User: The target is 50S ribosomal protein L22 from Candidatus Phycorickettsia trachydisci: MTMDQELVRASSRMIKTTTRKLGLMATTIRGMKVAEAEKFLSFSPRQNLALQVKKCLSSAIANAQNNFGLDIDTLFVQTVSVGKGAAFKRFVARGRGKAASITRNFSNLYITLGKKE

The starting nanobody, numbered sequentially along its chain: QVQLQESGGGLVQPGGSLRLSCAASGRIFSDNAMSWFRQAPGKEREFVAVALWIFGFTFYADSVQGRFTVSRDDAKNTVYLQMNSLKPEDTAVYYCAIRRIPLPYGPEDYWGQGTQVTVSA

Backbone model:
């Protein structure tokens, strides 16, 4: 049955990182209970990135509680999807008398929670 | 294009130990998370342990913390799960997985076929 699983999700857009970096962090939590996922993200070696994933996860948990009254102890991370967001070029001065172009990448994160029966 | 093969499962008495191995072959990213999951009969698959690509960072489910140790040998593209102080509750098929970046149209994760661990008196 997929009713609860399809309705319990959150997204976070315009995360200042590449799809690869975000995806590596976010996919690690797929399949974990939400409590395990939050603990993992709190102790992650990439704290800034982990915080962005944790904010999205927290939104999904709040949606599950507010919309369906679900006990968080029964929730697990069912899907994680990462999409490419905007990319912006910035120009910074270089020691060679010319500006250099750097690319700032943004990504979108989508999390769906399932309920363990 | 990644294939995973688990091995090392078997029958063991409570309190015993087993060491599982998962050899990865094919096109493997240098930045990967290698995870162990397990599925007991009639239950949903559950997380056991993960070894991140970053400096041997590991993380464990509460139910196995202190008893299981995950490690990896990147030269052999192999992840290990040392299971000590086994309990009947640890009986399950153990799967290894390589976590992939969830591209919009690409495959999600690579999974092995699983290896049976049975803990019984």

Advisor: Every structure and binding effect here is a prediction from computer-modelled interfaces, not a measurement.

User: Is D31->Y/L52->Y/R99->S in the nanobody harmful or helpful to the complex?

Advisor: Very harmful, by prediction. In the parent, the best design so far, D31 in CDR1 forms a salt bridge with target R20, L52 in CDR2 lies against target T28, F40 and P45, and R99 in CDR3 hydrogen-bonds to the backbone of target T27 and R30. The variant has no reliable pose, and no single replacement can be blamed.

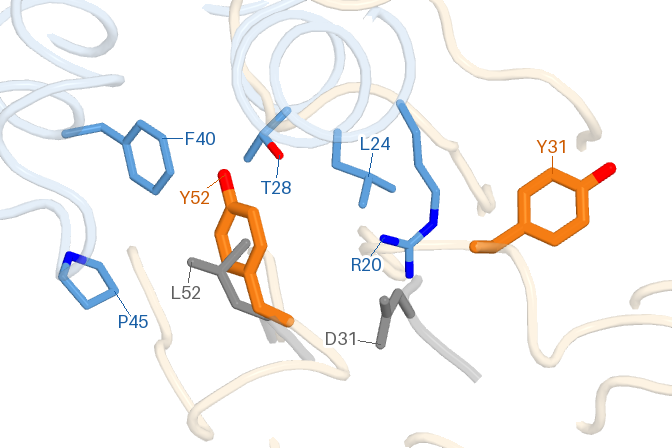
L52->Y and D31->Y overlaid on the parent's pose near target R20, T28 and F40, with old side chains gray, new ones orange and target residues blue. These views use one predicted model apiece and draw its polar contacts as dashes; only those that persist from model to model count as bonds in the text.

User: Before I put E108->Y on the order sheet, does it hurt binding?

Advisor: Yes, predicted binding suffers badly. E108 in CDR3 only grazes target R30, yet the variant cannot be placed with confidence. Losing a negative charge near that arginine may matter, but so faint a contact explains little.

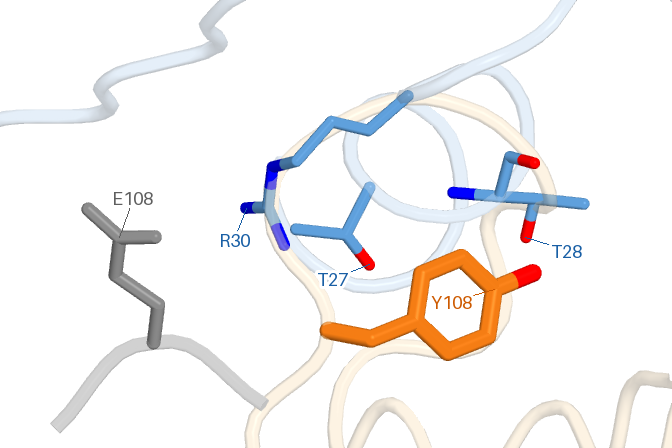
E108->Y overlaid on the parent's pose near target T27, T28 and R30.

User: Is the F57->L/R100->T variant predicted to bind more strongly?

Advisor: No, it appears far weaker, with no dependable pose. F57 in CDR2 covers target F40, F43, S44 and P45, while R100 in CDR3 just brushes target T27 and R30. Leucine may not match the ring's broad surface, though the two effects are not separated.

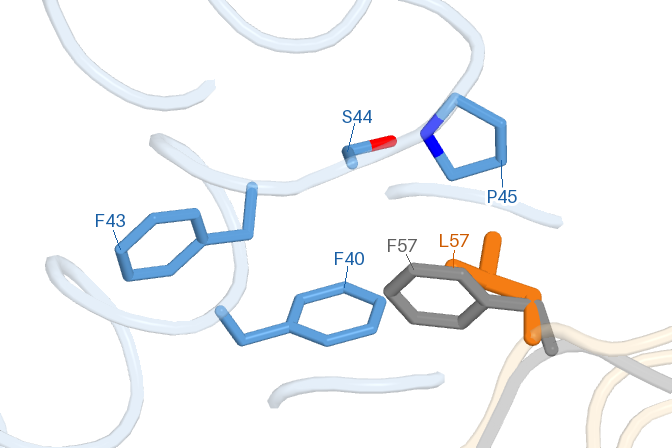
F57->L overlaid on the parent's pose near target F40, F43 and P45.

User: Would W53->A/I101->G make the binder better?

Advisor: Probably not; it looks much worse, and its placement is uncertain. W53 in CDR2 rests on target L24, and I101 in CDR3 on the target helix at R20, G23 and L24. Both replacements strip away nonpolar surface there.

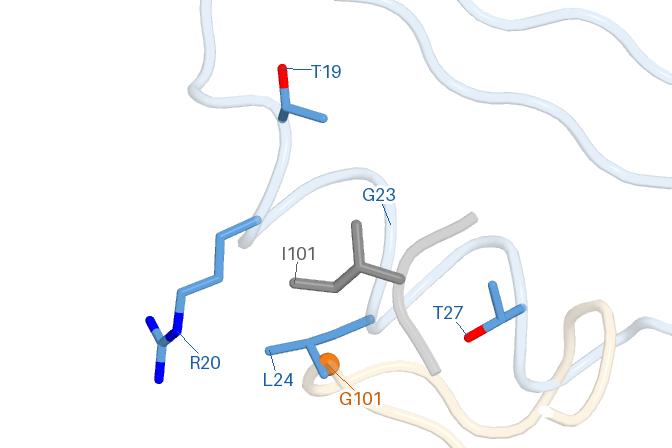
I101->G overlaid on the parent's pose near target R20, G23 and L24.

User: How does F57->V/I101->W affect the thermodynamic favourability of binding?

Advisor: It is predicted to drop sharply, with no convincing pose. Valine offers target F40 and F43 less surface, and tryptophan may crowd the helix around target G23. Either could be responsible.

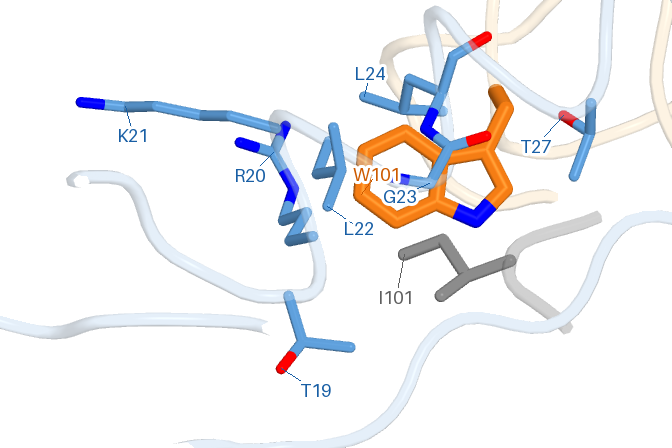
I101->W overlaid on the parent's pose near target R20, G23 and L24.

User: Does I28->T/F57->Q/E108->Y compromise recognition of the target?

Advisor: Yes, severely in the model, which finds no reliable pose. I28 in CDR1 has no lasting contact, and glutamine replaces the ring beside target F40 with a polar chain. E108->Y is already damaging alone, so this says little about the others.

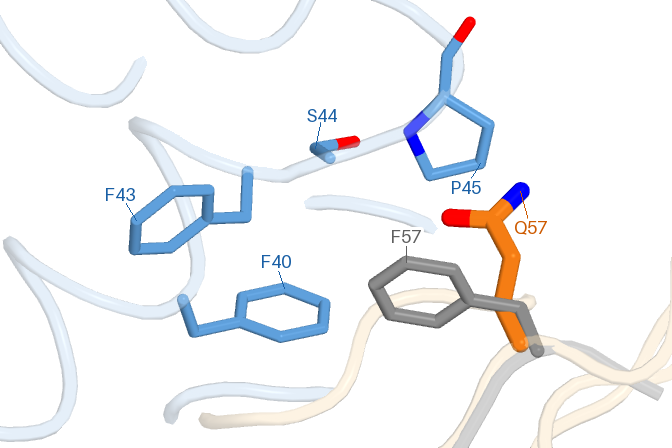
F57->Q overlaid on the parent's pose near target F40, F43 and P45.

User: Is F55->W harmful or helpful?

Advisor: Helpful, the prediction says. F55 in CDR2 makes no consistent contact, whereas W55 reaches target L24, M25, R46 and L49. The larger ring seems to span this mostly nonpolar patch, outweighing the contacts that binder P102 loses with target T27 and S81. This becomes the parent.

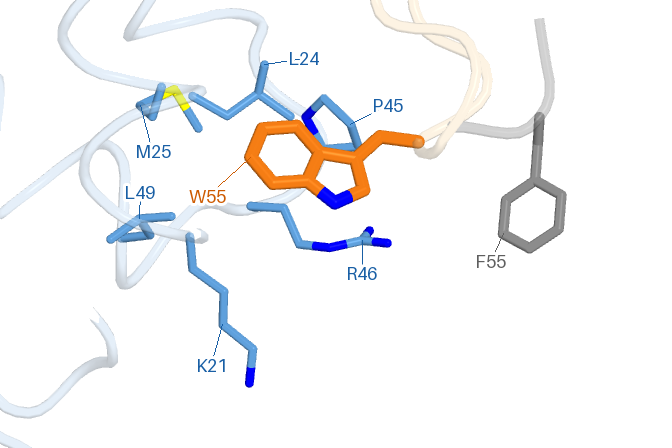
F55->W near target L24, M25, R46 and L49, with the old binder overlaid on the new pose.

User: Before I order F57->Y/P107->T, does it hurt binding?

Advisor: No, it is expected to help. Y57 keeps the contacts with target F40, F43, S44 and P45 and adds a hydrogen bond to the F40 backbone. In CDR3, P107 lies against target R30, while T107 only skims R30, V80 and S81. The added bond is a plausible cause, though not an isolated one. Both replacements carry forward.

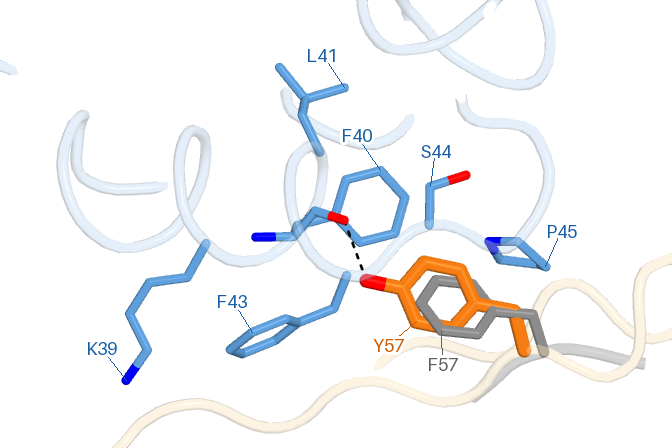
F57->Y beside target F40, F43, S44 and P45.

User: Is L52->I/L103->Y predicted to bind more strongly?

Advisor: No, it appears comparable. Isoleucine, similar in size and just as nonpolar, touches target L24 and F40 as the leucine now does. Position 103 in CDR3 has no steady contact before or after. The parent stays.

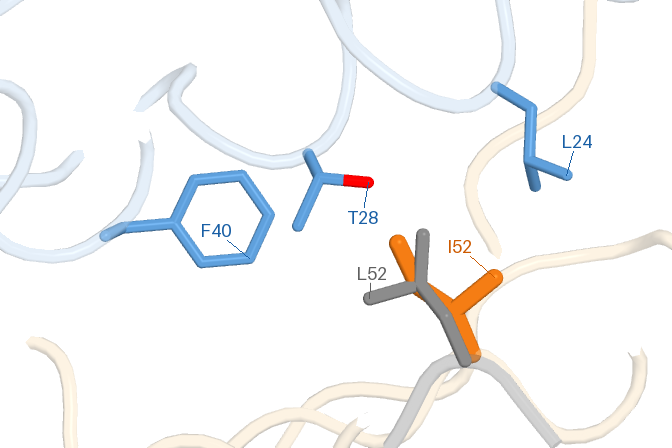
L52->I beside target L24, T28 and F40.

User: Would L103->Y alone make the binder better?

Advisor: Probably not; it looks far worse, with no trustworthy pose. L103 has no stable contact to lose, and the same replacement is tolerated alongside L52->I, so the contacts leave this unexplained.

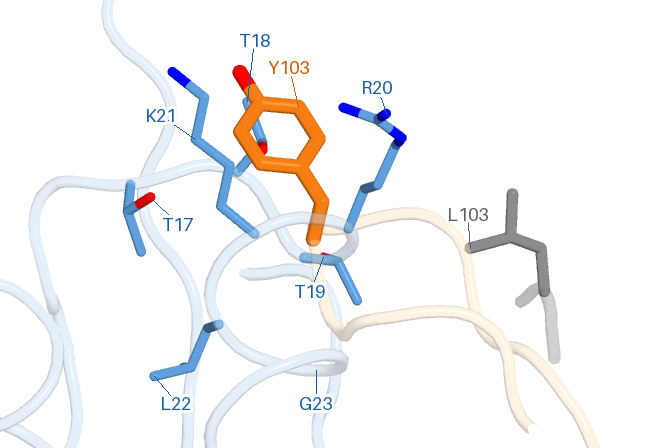
L103->Y overlaid on the parent's pose, with target T17 through G23.

User: How does L52->N/F59->Y/Y105->K affect the favourability of binding?

Advisor: The computed favourability falls steeply, and the pose is unresolved. L52 sits against target L24 and F40, F59 in CDR2 against target E36, K39 and F40, and Y105 in CDR3 has no persistent contact. A polar asparagine may suit the nonpolar site poorly, but the other replacements could contribute.

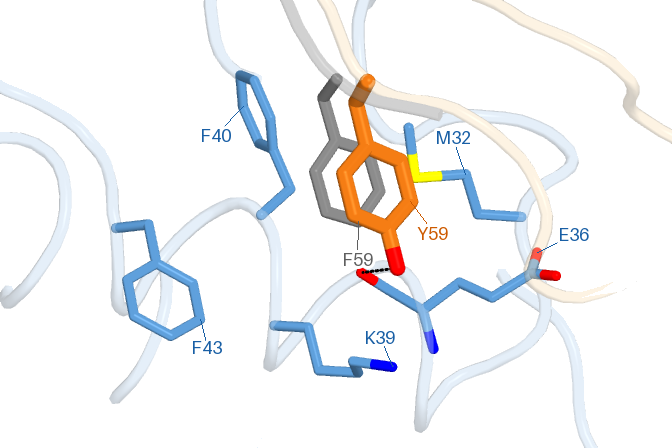
F59->Y near target E36, K39 and F40.

User: Does D31->N/Y105->L compromise recognition?

Advisor: Yes, predicted recognition is badly compromised, leaving no clear pose. D31 lies against target R20 and pairs with its charge, which neutral asparagine cannot do. Y105 might help shape its own loop, so the lost salt bridge is only one candidate.

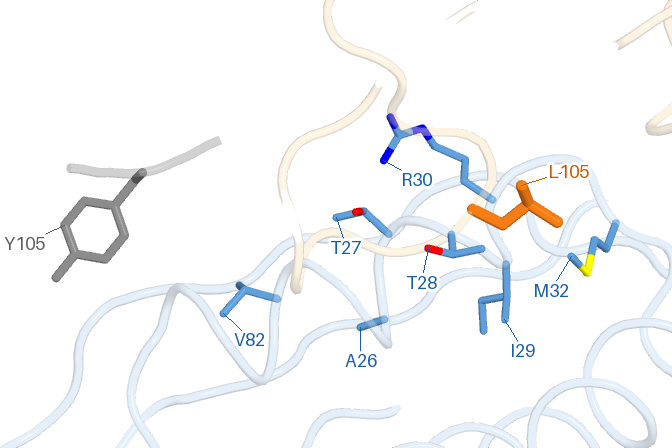
Y105->L overlaid on the parent's pose, with target T27, R30 and V82.

User: Is L52->Y by itself harmful or helpful?

Advisor: Strongly harmful in the prediction. Y52 still touches target L24 and F40, adds T28, and hydrogen-bonds to T28 and the L24 backbone. But the pose shifts, and the binder's framework F37 loses contact with target G31. The ring seems too bulky here, and its new hydrogen bonds do not compensate.

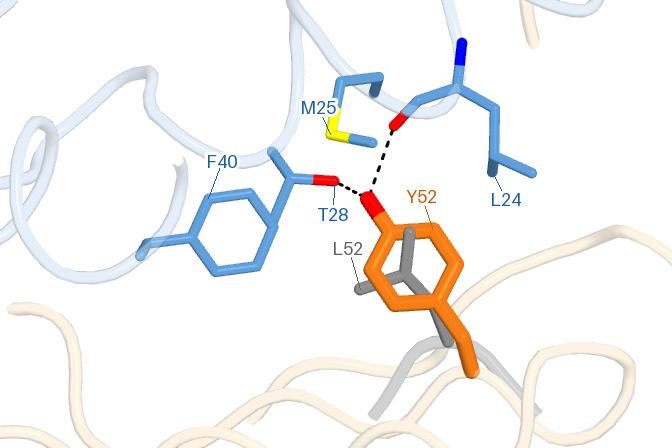
L52->Y beside target L24, T28 and F40.

User: Before N32->H/Y57->R/L103->I goes on the order sheet, does it hurt binding?

Advisor: Yes, predicted binding suffers greatly, and no pose is credible. N32 in CDR1 only grazes target L24, and L103 has no regular contact. Arginine swaps the ring on target F40 and F43 for a flexible, charged chain, a likely mismatch, though not tested alone.

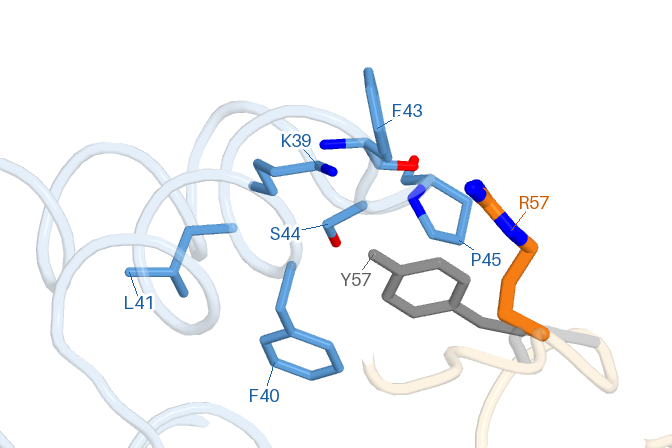
Y57->R overlaid on the parent's pose near target F40, F43 and P45.

User: Is I101->G on its own predicted to bind more strongly?

Advisor: No, it appears much weaker and cannot be placed reliably. In this parent, I101 leans on target R20. Glycine removes the side chain and may also loosen CDR3.

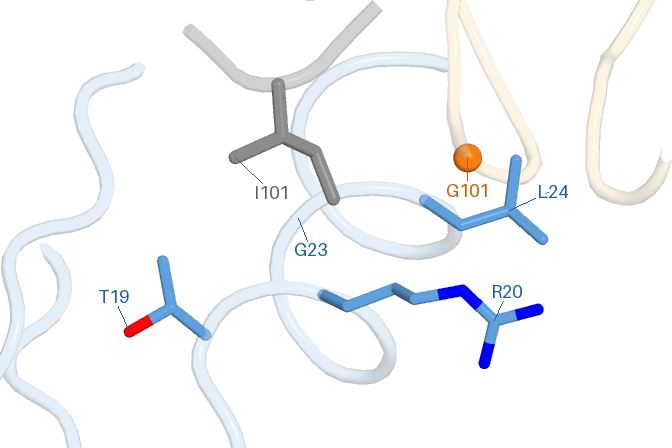
I101->G overlaid on the parent's pose near target R20, G23 and L24.

User: Would I101->V make the binder better?

Advisor: Probably not; it looks unchanged. V101 touches target G23 instead of R20. Set beside the glycine result, this suggests that a compact, branched side chain matters more than the particular contact. The parent keeps isoleucine.

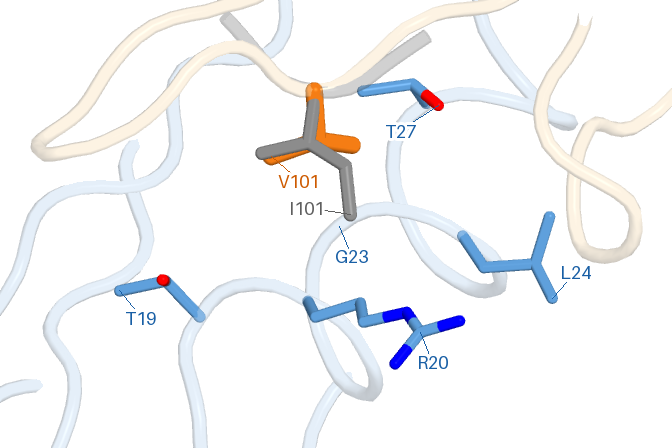
I101->V beside target R20, G23 and L24.

User: How does R99->K/L103->Y affect the favourability of binding?

Advisor: It goes far down in the model, with no dependable pose. R99 lies against target R30, despite their like charges, and hydrogen-bonds to the backbone of target T27 and R30. Lysine has fewer hydrogen-bond donors, but L103->Y alone also does badly in this parent, so lysine's effect is unknown.

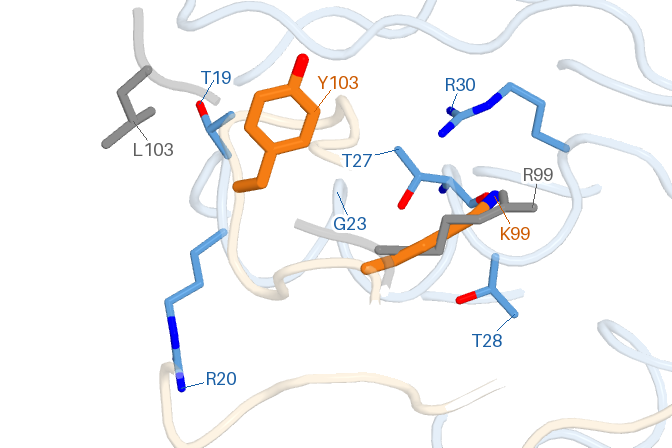
R99->K and L103->Y overlaid on the parent's pose, with target R20, T27 and R30.

User: Does S30->D/D31->W/L103->Y compromise recognition?

Advisor: No, predicted recognition improves. W31 gives up the salt bridge but spreads over target R20, K21 and L24, where its ring can meet their hydrocarbon portions. Y103 now reaches target K84 on a strand, while position 30 in CDR1 still has no steady contact. Binder L52 also regains target T28, and binder T107 hydrogen-bonds to target R30. The credit cannot be divided, and all three carry forward.

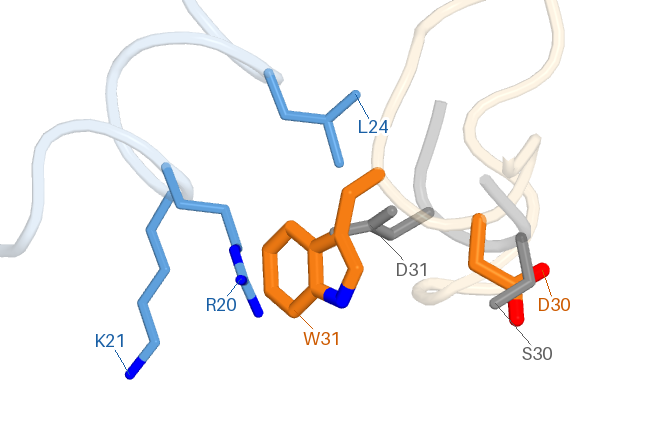
D31->W and S30->D near target R20, K21 and L24.

User: Which design is best overall?

Advisor: That one, carrying S30->D/D31->W/F55->W/F57->Y/L103->Y/P107->T. It has a confidently modelled interface and is predicted to bind far better than the start.

Its sequence is: QVQLQESGGGLVQPGGSLRLSCAASGRIFDWNAMSWFRQAPGKEREFVAVALWIWGYTFYADSVQGRFTVSRDDAKNTVYLQMNSLKPEDTAVYYCAIRRIPYPYGTEDYWGQGTQVTVSA

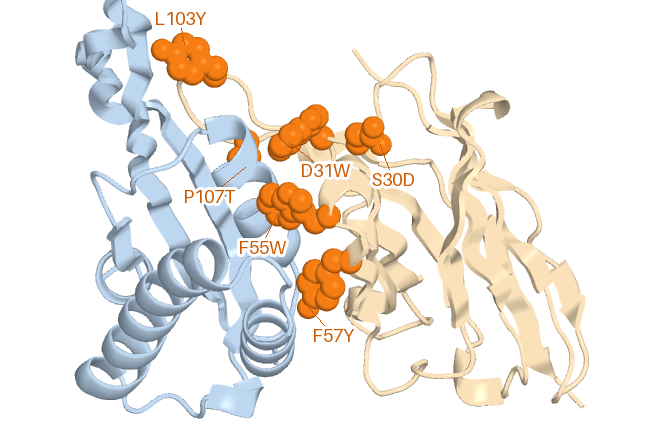
The final complex, with the target pale blue, the binder pale orange and side chains that differ from the start as orange spheres.

User: What does this target want from a binder?

Advisor: The predictions favor aromatic cover over its helices and the loop at P45. Binder W55 covers target K21, L24, M25, R46 and L49, next to binder W31 on target R20, K21 and L24. Binder Y57 and F59 share target F40, with Y57 also bonding to its backbone. Medium aliphatic side chains suit two other binder positions: leucine or apparently isoleucine at 52, and isoleucine or valine at 101.

Polar contacts complete the modelled interface. Target R30 takes a salt bridge from binder D109 and hydrogen bonds from binder T107 and, through its backbone, binder R99. Target K39 pairs with binder D62, and target K84 forms a backbone hydrogen bond with binder P104.

The predictions argue against tyrosine at binder positions 52 and 108, and glycine at 101. Every variant without a ring at 57 also fares badly, though each carries other replacements. L103->Y depends on what accompanies it, so the predictions favor keeping it together with D30 and W31.